Design review of a minibinder against Plectus sambesii lysozyme

The target is lysozyme from Plectus sambesii, or possibly one domain of it.

Target sequence: MRSIFFCLNFMAVFYGLARAADGINGFDTVQSLTVDTIHCLKRNGYSAFIARVYVSSGNFDQVGMQNIKTANAAGLLFVDAYLFPCVDTSCPSGAQQVKSVINEMAAQRLGITRIWLDIEKYQWSGNMQSNQAFIRDMVHQAQNMSMDVGIYTSYSNWQAIVGLDWNEFRILPLWYADYDGHADFSGFRPFGGWDQAEIHQFQANFNGPCGVRMDLDWFP

Starting binder: MKKYTPEEALELFLKQVQEITDKYEKEMENSSGEDDDIILDVFLKKVLRPYNRFIYYLKEALK

Modelled complex:
């Protein structure tokens, strides 16, 4: 019953993936991009982009949303979004921030495959249980809206914000920061119940080609 | 990093593709038609990740 459908999906995957041998070089930046800049980055071996769509002041990042639209139009292979949450007591709830971002991206007709929740210092409360509840609200809201969701963090950020042993989201994709300069997973140290990662952010603040200052990302 | 056997990697791949496909079918059923091109494009790109991951696990198993 499923074999014909699996065969069709497998064929579509092969048409799209013929050259995935050495992994995918990606980048993240908050800089405004043009179609010509993205074509230049594609020629320089970049196939993935992760755009910031929400900032810690509690606002949409319209530059990042426009960058997704530009990347979609330029045919960039992998385009994701990340949400940098507003976490003080004056902010909307985690669920409301996620809801508003997903609705706005849909209203602008943006094509992304995953939203990443950015869990990094500073501004988080000193109460780890409160922080865990906030992250749970964000994750559950994204899942309720059928948006694929992952966690961006690091060993030290997870330790400080929620504790290394908090593993409730161990089955979610992990985008981890560890600036070891290696485009691989060889240095991954398990935490949070993750024994594997989805994306490695391996360098920050790189002066990239095509006039783009970027962080460097890698995945297989 | 967890090291998968080839059989485990294949089972994970097929499960992930089935989940992506089921969501795609639901989105297309609920679509007015206006966003069908975006839904299809995103679906095809979503399938690329489990495929790449499957190849990666196979390569790691051969080391």
């Amino acid at each position: 019953m499923r074999s014909i459908f699996f065969c069709l999906n497998f064929m579509a995957v092969f048409y799209g993936l013929a050259r995935a041998a050495d992994g995918i070089n990606g980048f993240d930046t908050v800089q405004s991009l043009t179609v010509d800049t993205i074509h230049c980055l594609k020629r320089n071996g970049y196939s993935a982009f992760i755009a910031r769509v929400y900032v810690s002041s509690g606002n949409f990042d319209q530059v990042g949303m426009q960058n997704i639209k530009t990347a979609n139009a330029a045919g960039l292979l992998f385009v994701d979004a990340y949400l940098f949450p507003c976490v003080d007591t004056s902010c909307p709830s985690g669920a409301q921030q996620v809801k508003s971002v997903i609705n706005e991206m849909a209203a602008q007709r943006l094509g992304i495959t995953r939203i990443w929740l950015d869990i990094e210092k500073y501004q988080w409360s000193g109460n780890m249980q409160s922080n865990q509840a906030f992250i749970r609200d964000m994750v559950h809201q994204a899942q309720n809206m059928s948006m694929d969701v992952g966690i961006y963090t690091s060993y030290s950020n997870w330790q400080a914000i929620v504790g290394l042993d908090w593993n409730e989201f161990r089955i979610l994709p992990l985008w981890y920061a560890d600036y070891d300069g290696h485009a691989d997973f060889s240095g991954f140290r398990p935490f949070g119940g993750w024994d594997q990662a989805e994306i490695h952010q391996f360098q920050a603040n790189f002066n990239g080609p095509c006039g783009v200052r970027m962080d460097l990302d890698w995945f297989p | 990093m967890k090291k998968y056997t080839p059989e485990e990697a294949l089972e994970l791949f097929l499960k992930q593709v089935q989940e992506i496909t089921d969501k795609y079918e639901k989105e297309m059923e609920n679509s007015s038609g206006e966003d069908d091109d975006i839904i299809l494009d995103v679906f095809l790109k979503k399938v690329l990740r489990p495929y790449n991951r499957f190849i990666y696990y196979l390569k790691e198993a051969l080391k």

All structures and binding outcomes here are computed predictions, and none has been tested by experiment.

The first design changes binder glutamate 25 to aspartate and tyrosine 57 to phenylalanine, and computed binding stays about level. Asp25 only grazes target Arg2. Phe57 lacks the hydroxyl that hydrogen-bonded to target Gln196, but binder Arg53 picks up a bond to that residue, which may compensate. The starting binder remains the incumbent.

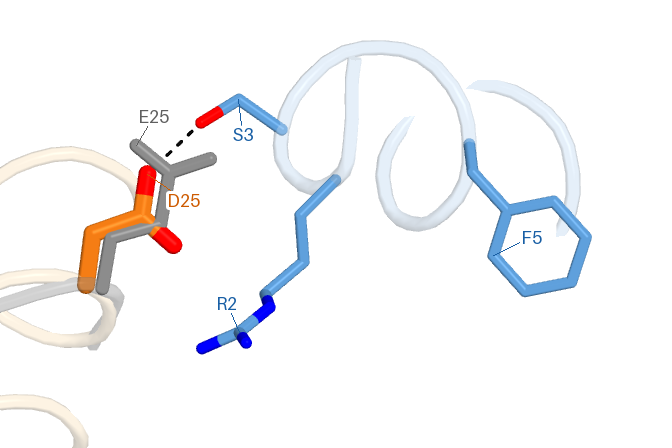
Glutamate 25 to aspartate near target Arg2, Ser3 and Phe5, with the old side chain gray, the new one orange and target residues blue. The close-ups each come from a single predicted structure, whose polar contacts are dashed; some don't hold up in repeat predictions, and the text doesn't count them.

Replacing binder arginine 53 with glutamate sharply decreases predicted affinity. The arginine lies against target Phe185, Glu198 and Pro220, hydrogen-bonds to the backbone of Ala197 and Glu198, and forms a salt bridge with Glu198. Glutamate cannot donate those bonds and would probably repel Glu198, though the model cannot place this design reliably.

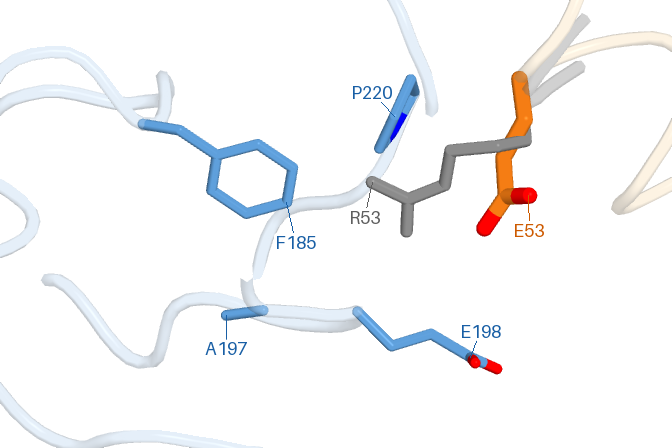
Arginine 53 to glutamate, with target Phe185, Ala197, Glu198 and Pro220.

Binder methionine 1 to histidine is disfavored by the calculation. Both side chains touch target Phe185, Phe188 and Gln196, so the contacts explain little, although binder Lys59 loses a hydrogen bond to the backbone of target Ala21. Flexible, nonpolar methionine may fit between the phenylalanines better than a rigid ring.

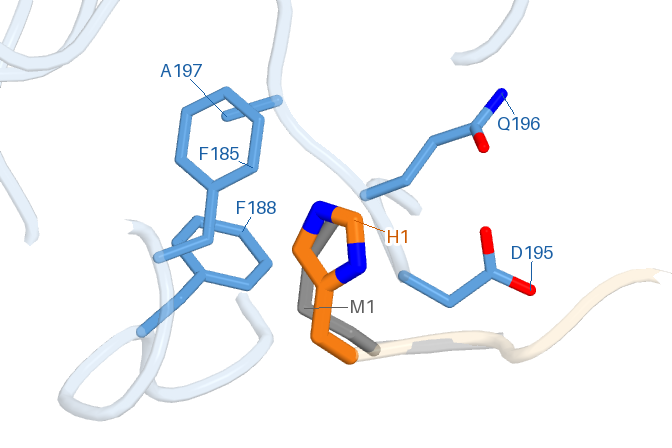
Methionine 1 to histidine, with target Phe185, Phe188 and Gln196.

With binder proline 50 to lysine and asparagine 52 to phenylalanine, the modelled interface improves, and this design becomes the incumbent. Asn52 rested on target Ala20 and Pro220, whereas Phe52 settles among Tyr15, Gly16, Ile24, Leu77 and Phe78, a hydrophobic patch suited to an aromatic ring. Lys50 forms a salt bridge with target Glu198, though it also approaches the positive Arg114, and removing proline may steady the binder's second helix. Either replacement could account for the gain.

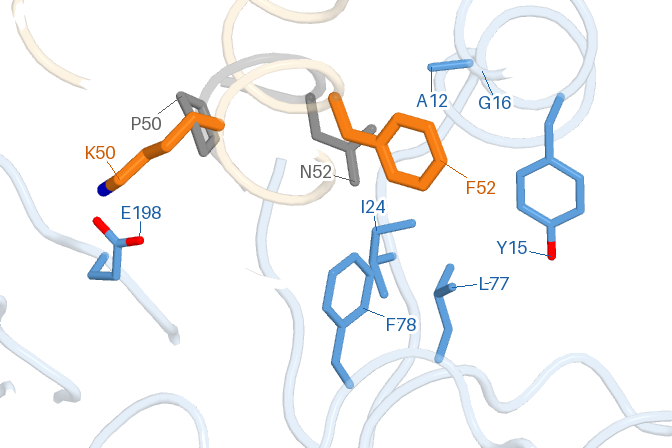
Asparagine 52 to phenylalanine and proline 50 to lysine, with target Tyr15, Gly16, Ile24, Leu77, Phe78 and Glu198.

Changing binder methionine 28 to isoleucine leaves predicted affinity much as it was. Neither side chain, in the binder's first helix, makes lasting contact with the target. A new hydrogen bond from binder Lys23 to the backbone of target Ser146 brings no evident benefit.

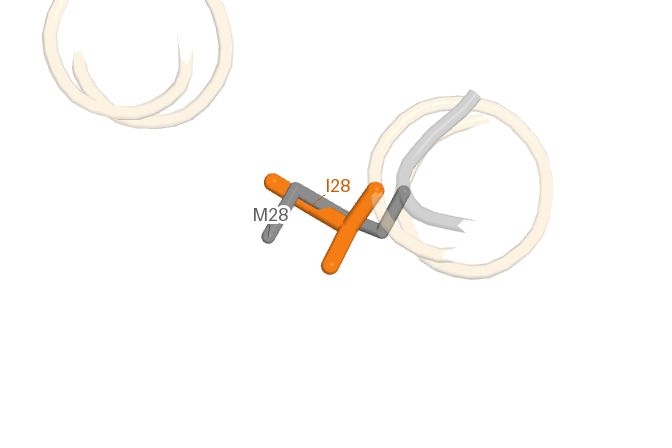
Methionine 28 to isoleucine, with no target residue close enough to draw.

Binder glutamate 25 to lysine likewise makes little difference to computed binding. Neither residue engages the target consistently, which probably explains why even reversing the charge is tolerated.

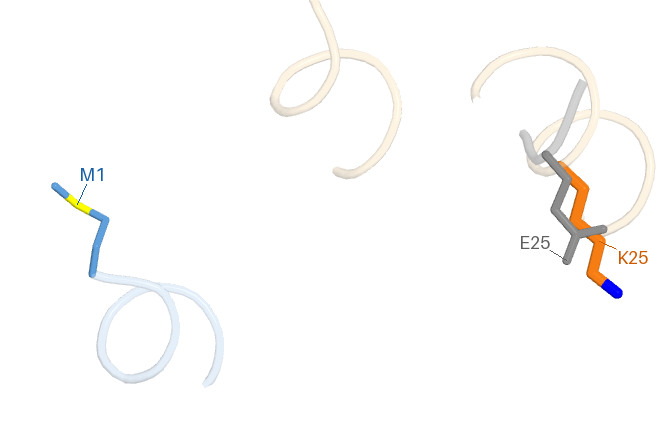
Glutamate 25 to lysine, with target Met1.

Computed binding goes up when binder tyrosine 57 becomes aspartate, and this design is the new incumbent. The tyrosine by now only brushes target Gln196, and the aspartate has no stable target contact. Gln196 instead gains packing from binder Tyr4 and hydrogen bonds from Arg53 and the Lys2 backbone, while Arg53 gives up its packing and salt bridge with target Glu198. Removing the ring may let these neighbors settle around Gln196, something the similarly bulky phenylalanine would do less well.

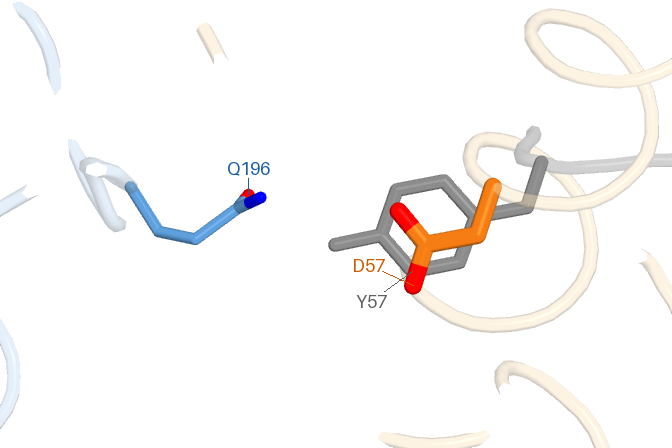
Tyrosine 57 to aspartate, with target Gln196.

A design combining binder methionine 1 to tyrosine and arginine 53 to tyrosine is less likely to bind, by the model. Tyr1 keeps target Phe185 and Gln196 but loses Phe188 and Ala197. Tyr53 trades hydrogen bonds with target Gln196 and Ala197 for one to the Glu198 backbone and packing against Glu198, Phe219 and Pro220. Binder Lys2 and Tyr4 also lose contacts with target Asp195 and Gln196, respectively. The grip on this target loop seems to loosen, but either replacement could be responsible.

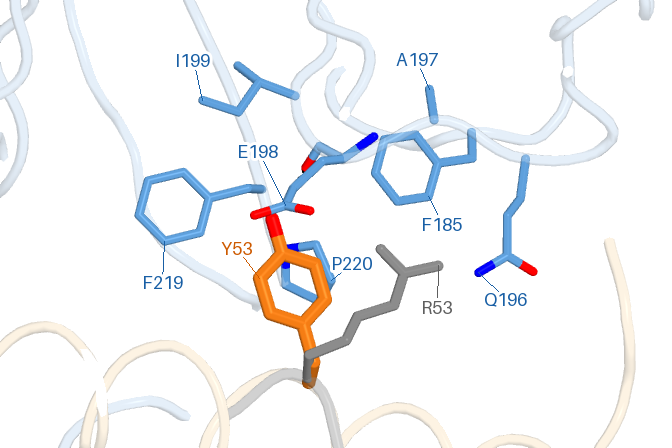
Arginine 53 to tyrosine, with target Gln196, Ala197, Glu198, Phe219 and Pro220.

The modelled interface deteriorates with binder aspartate 37 to tyrosine and lysine 59 to proline. Asp37's salt bridge with target Arg109 disappears, as does Lys59's light touch on Ala20 and Ala21. Binder Phe43 and Leu44 find new packing, but Lys2 and Tyr4 lose contacts with target Asp195 and Gln196. Proline may distort the second helix and shift the pose, though this design cannot separate the replacements.

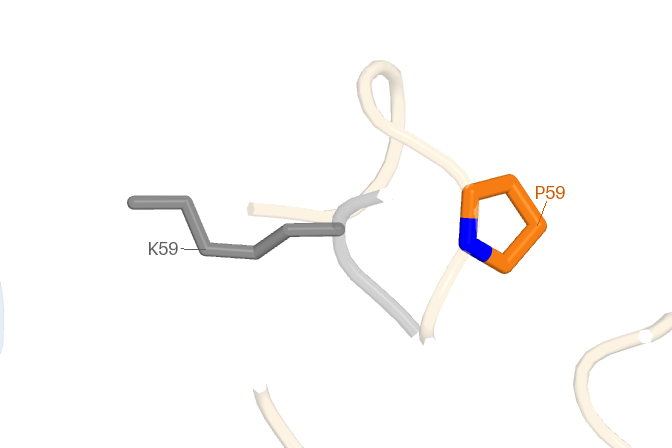
Lysine 59 to proline, with the old binder laid onto the new pose and no target residue close enough to draw.

Binder phenylalanine 43 to threonine, together with arginine 53 to aspartate, sends computed binding far down. Position 43 gives up only a glancing contact with target Phe5. Asp53 loses the arginine's hydrogen bonds and puts negative charge beside target Glu198, and binder Lys2 and Tyr4 again lose contacts with the target loop. The earlier glutamate result points to position 53, although Thr43 may contribute.

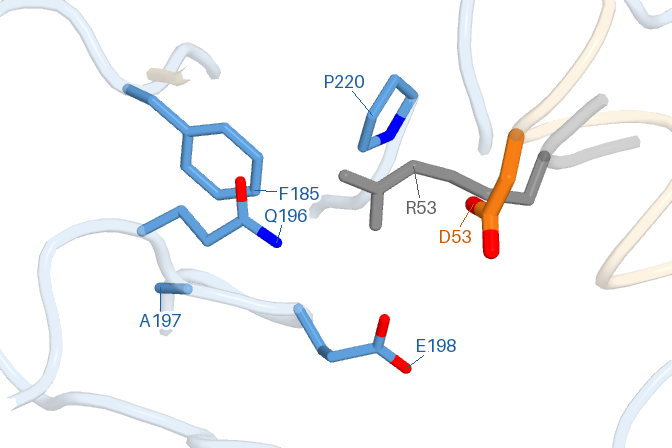
Arginine 53 to aspartate, with target Gln196, Ala197 and Glu198.

The calculation is roughly indifferent to binder tyrosine 4 to tryptophan. Both rings lie against target Gln196, so the larger one apparently finds nothing more to use. Binder Ile55 loses contact with target Ala20 at no apparent cost.

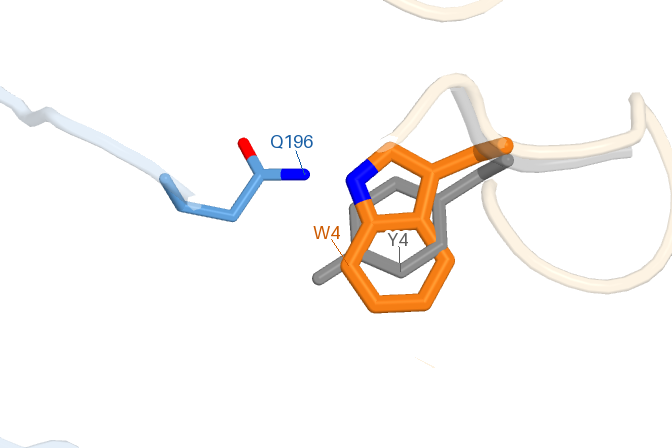
Tyrosine 4 to tryptophan, with target Gln196.

On its own, binder aspartate 37 to tyrosine leaves computed binding about the same. The salt bridge with target Arg109 is lost, but may be redundant because binder Glu34, Asp35 and Ile38 also engage that arginine. This casts suspicion on Pro59 in the earlier pairing.

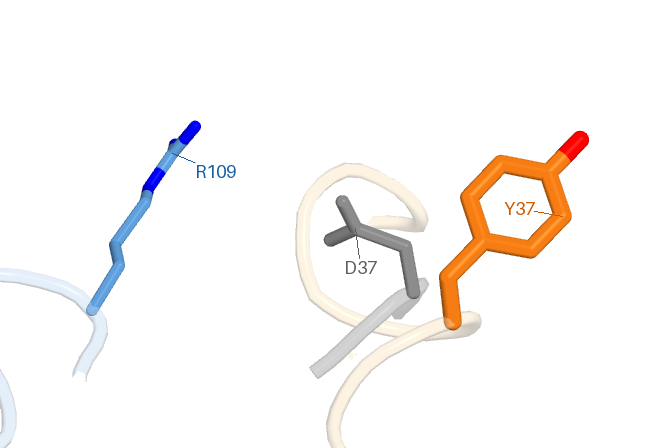
Aspartate 37 to tyrosine, with target Arg109.

Predicted affinity holds steady with binder tyrosine 4 to asparagine. A hydrogen bond to target Gln196 takes the place of ring packing, while binder Arg53 loses its own bond to that residue. Glutamine offers both a surface to lean on and a polar amide, and either kind of partner seems adequate.

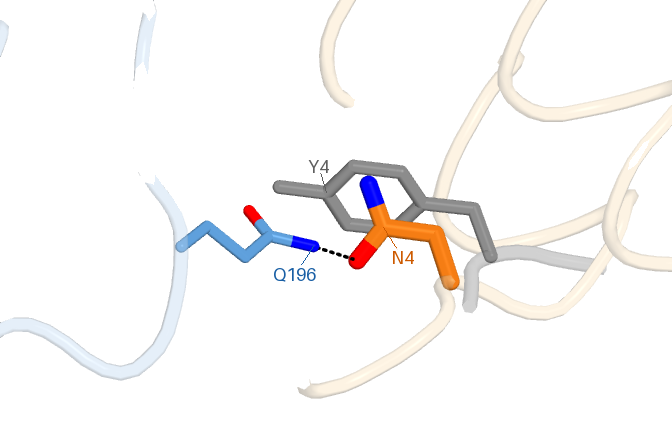
Tyrosine 4 to asparagine, with target Gln196.

Binder tyrosine 51 to histidine is neither favored nor disfavored by the calculation. The smaller ring loses the packing against target Ala12 and Val13, while binder Arg53 regains its salt bridge with Glu198. These may offset each other, or the packing may matter little.

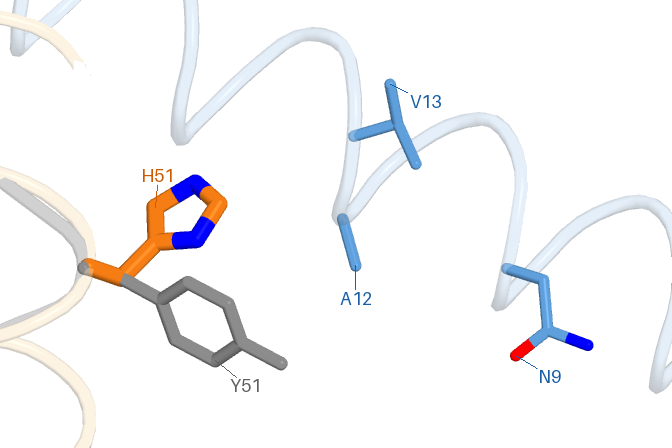
Tyrosine 51 to histidine, with target Asn9, Ala12 and Val13.

Changing binder lysine 59 to leucine leaves the design about as likely to bind, by the model. Leucine turns a faint contact into packing on target Ala21, perhaps too small a surface to matter. Leucine suits a helix, so its tolerance fits the idea that proline's problem lies in the backbone.

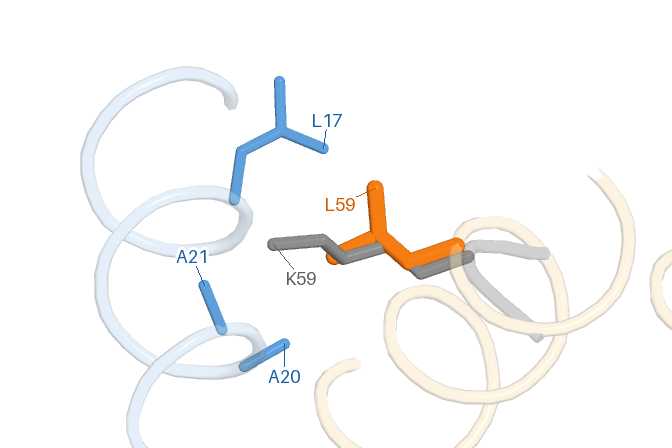
Lysine 59 to leucine, with target Leu17, Ala20 and Ala21.

With binder phenylalanine 52 to tyrosine, computed binding is essentially unchanged. The ring keeps target Gly16, Ile24 and Phe78, exchanges Tyr15 and Arg19 for Ala20, and the residue adds a hydrogen bond to the Gly16 backbone. That bond may merely repay the cost of bringing a hydroxyl into a nonpolar site.

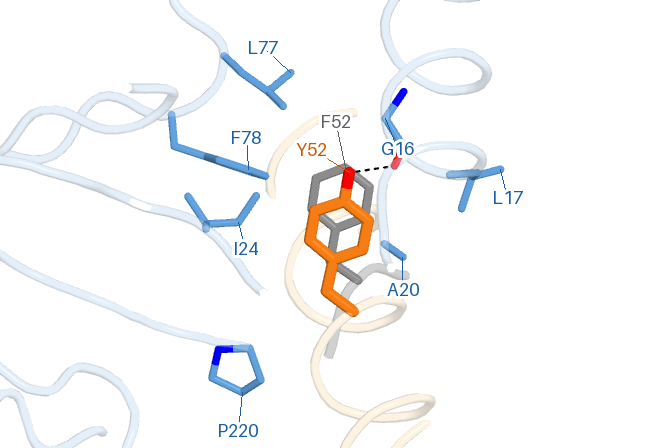
Phenylalanine 52 to tyrosine, with target Gly16, Ala20, Ile24 and Phe78.

Predicted affinity decreases steeply with binder lysine 50 to asparagine and tyrosine 56 to leucine. Lys50 by now merely sits near the like-charged target Arg114, and Asn50 makes no lasting contact. Tyr56 spans target Phe185 and Pro220, but leucine reaches only Pro220. Binder Met1, Lys2 and Tyr4 also lose contacts with target Phe188, Asp195 and Gln196, respectively. Loss of the aromatic ring is a plausible cause, but neither replacement is tested alone.

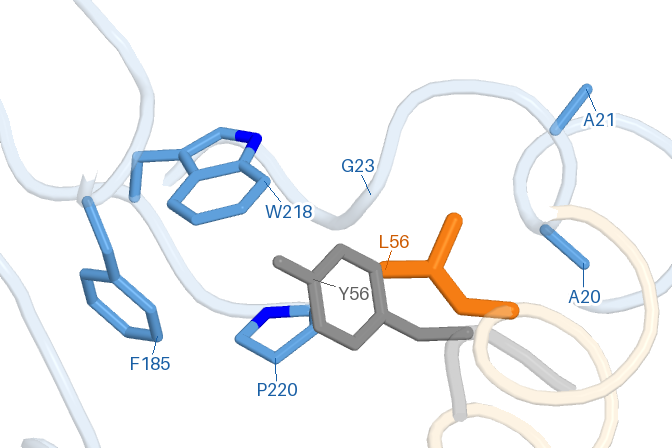
Tyrosine 56 to leucine, with target Phe185, Trp218 and Pro220.

The best design overall carries proline 50 to lysine, asparagine 52 to phenylalanine and tyrosine 57 to aspartate. The calculation strongly favors it over the starting binder and models its interface with confidence.

Final binder: MKKYTPEEALELFLKQVQEITDKYEKEMENSSGEDDDIILDVFLKKVLRKYFRFIYDLKEALK

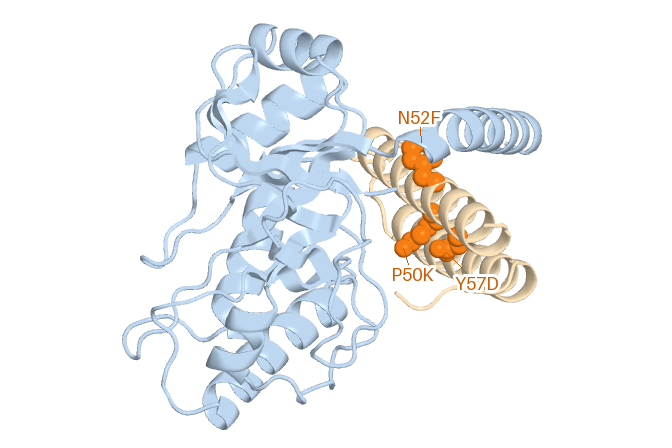
The final complex, with the target pale blue, the binder pale orange and the side chains that differ from the start as orange spheres.

For this target, the predictions favor arginine at binder position 53, donating hydrogen bonds around target Gln196 to Glu198, and flexible methionine at position 1 against target Phe185 and Phe188. They favor aspartate over tyrosine at 57. On evidence partly or wholly from paired replacements, they also favor phenylalanine or tyrosine at 52 in the patch around target Ile24 and Phe78, tyrosine at 56 across Phe185 and Pro220, and lysine at 50.

The modelled interface also rests on binder residues that are never varied. Nonpolar Val42 and Leu48 cover target Ile112 and Phe78, respectively, while positive Lys23 and Lys46 pair with target Asp148, and Arg49 with Asp80. Binder positions 4, 25, 28, 37 and 51 tolerate the replacements tried. The predictions argue most strongly against an acid at 53, and more tentatively against rings at 1, proline at 59 and changes that pull the binder's N-terminus away from target Asp195 and Gln196.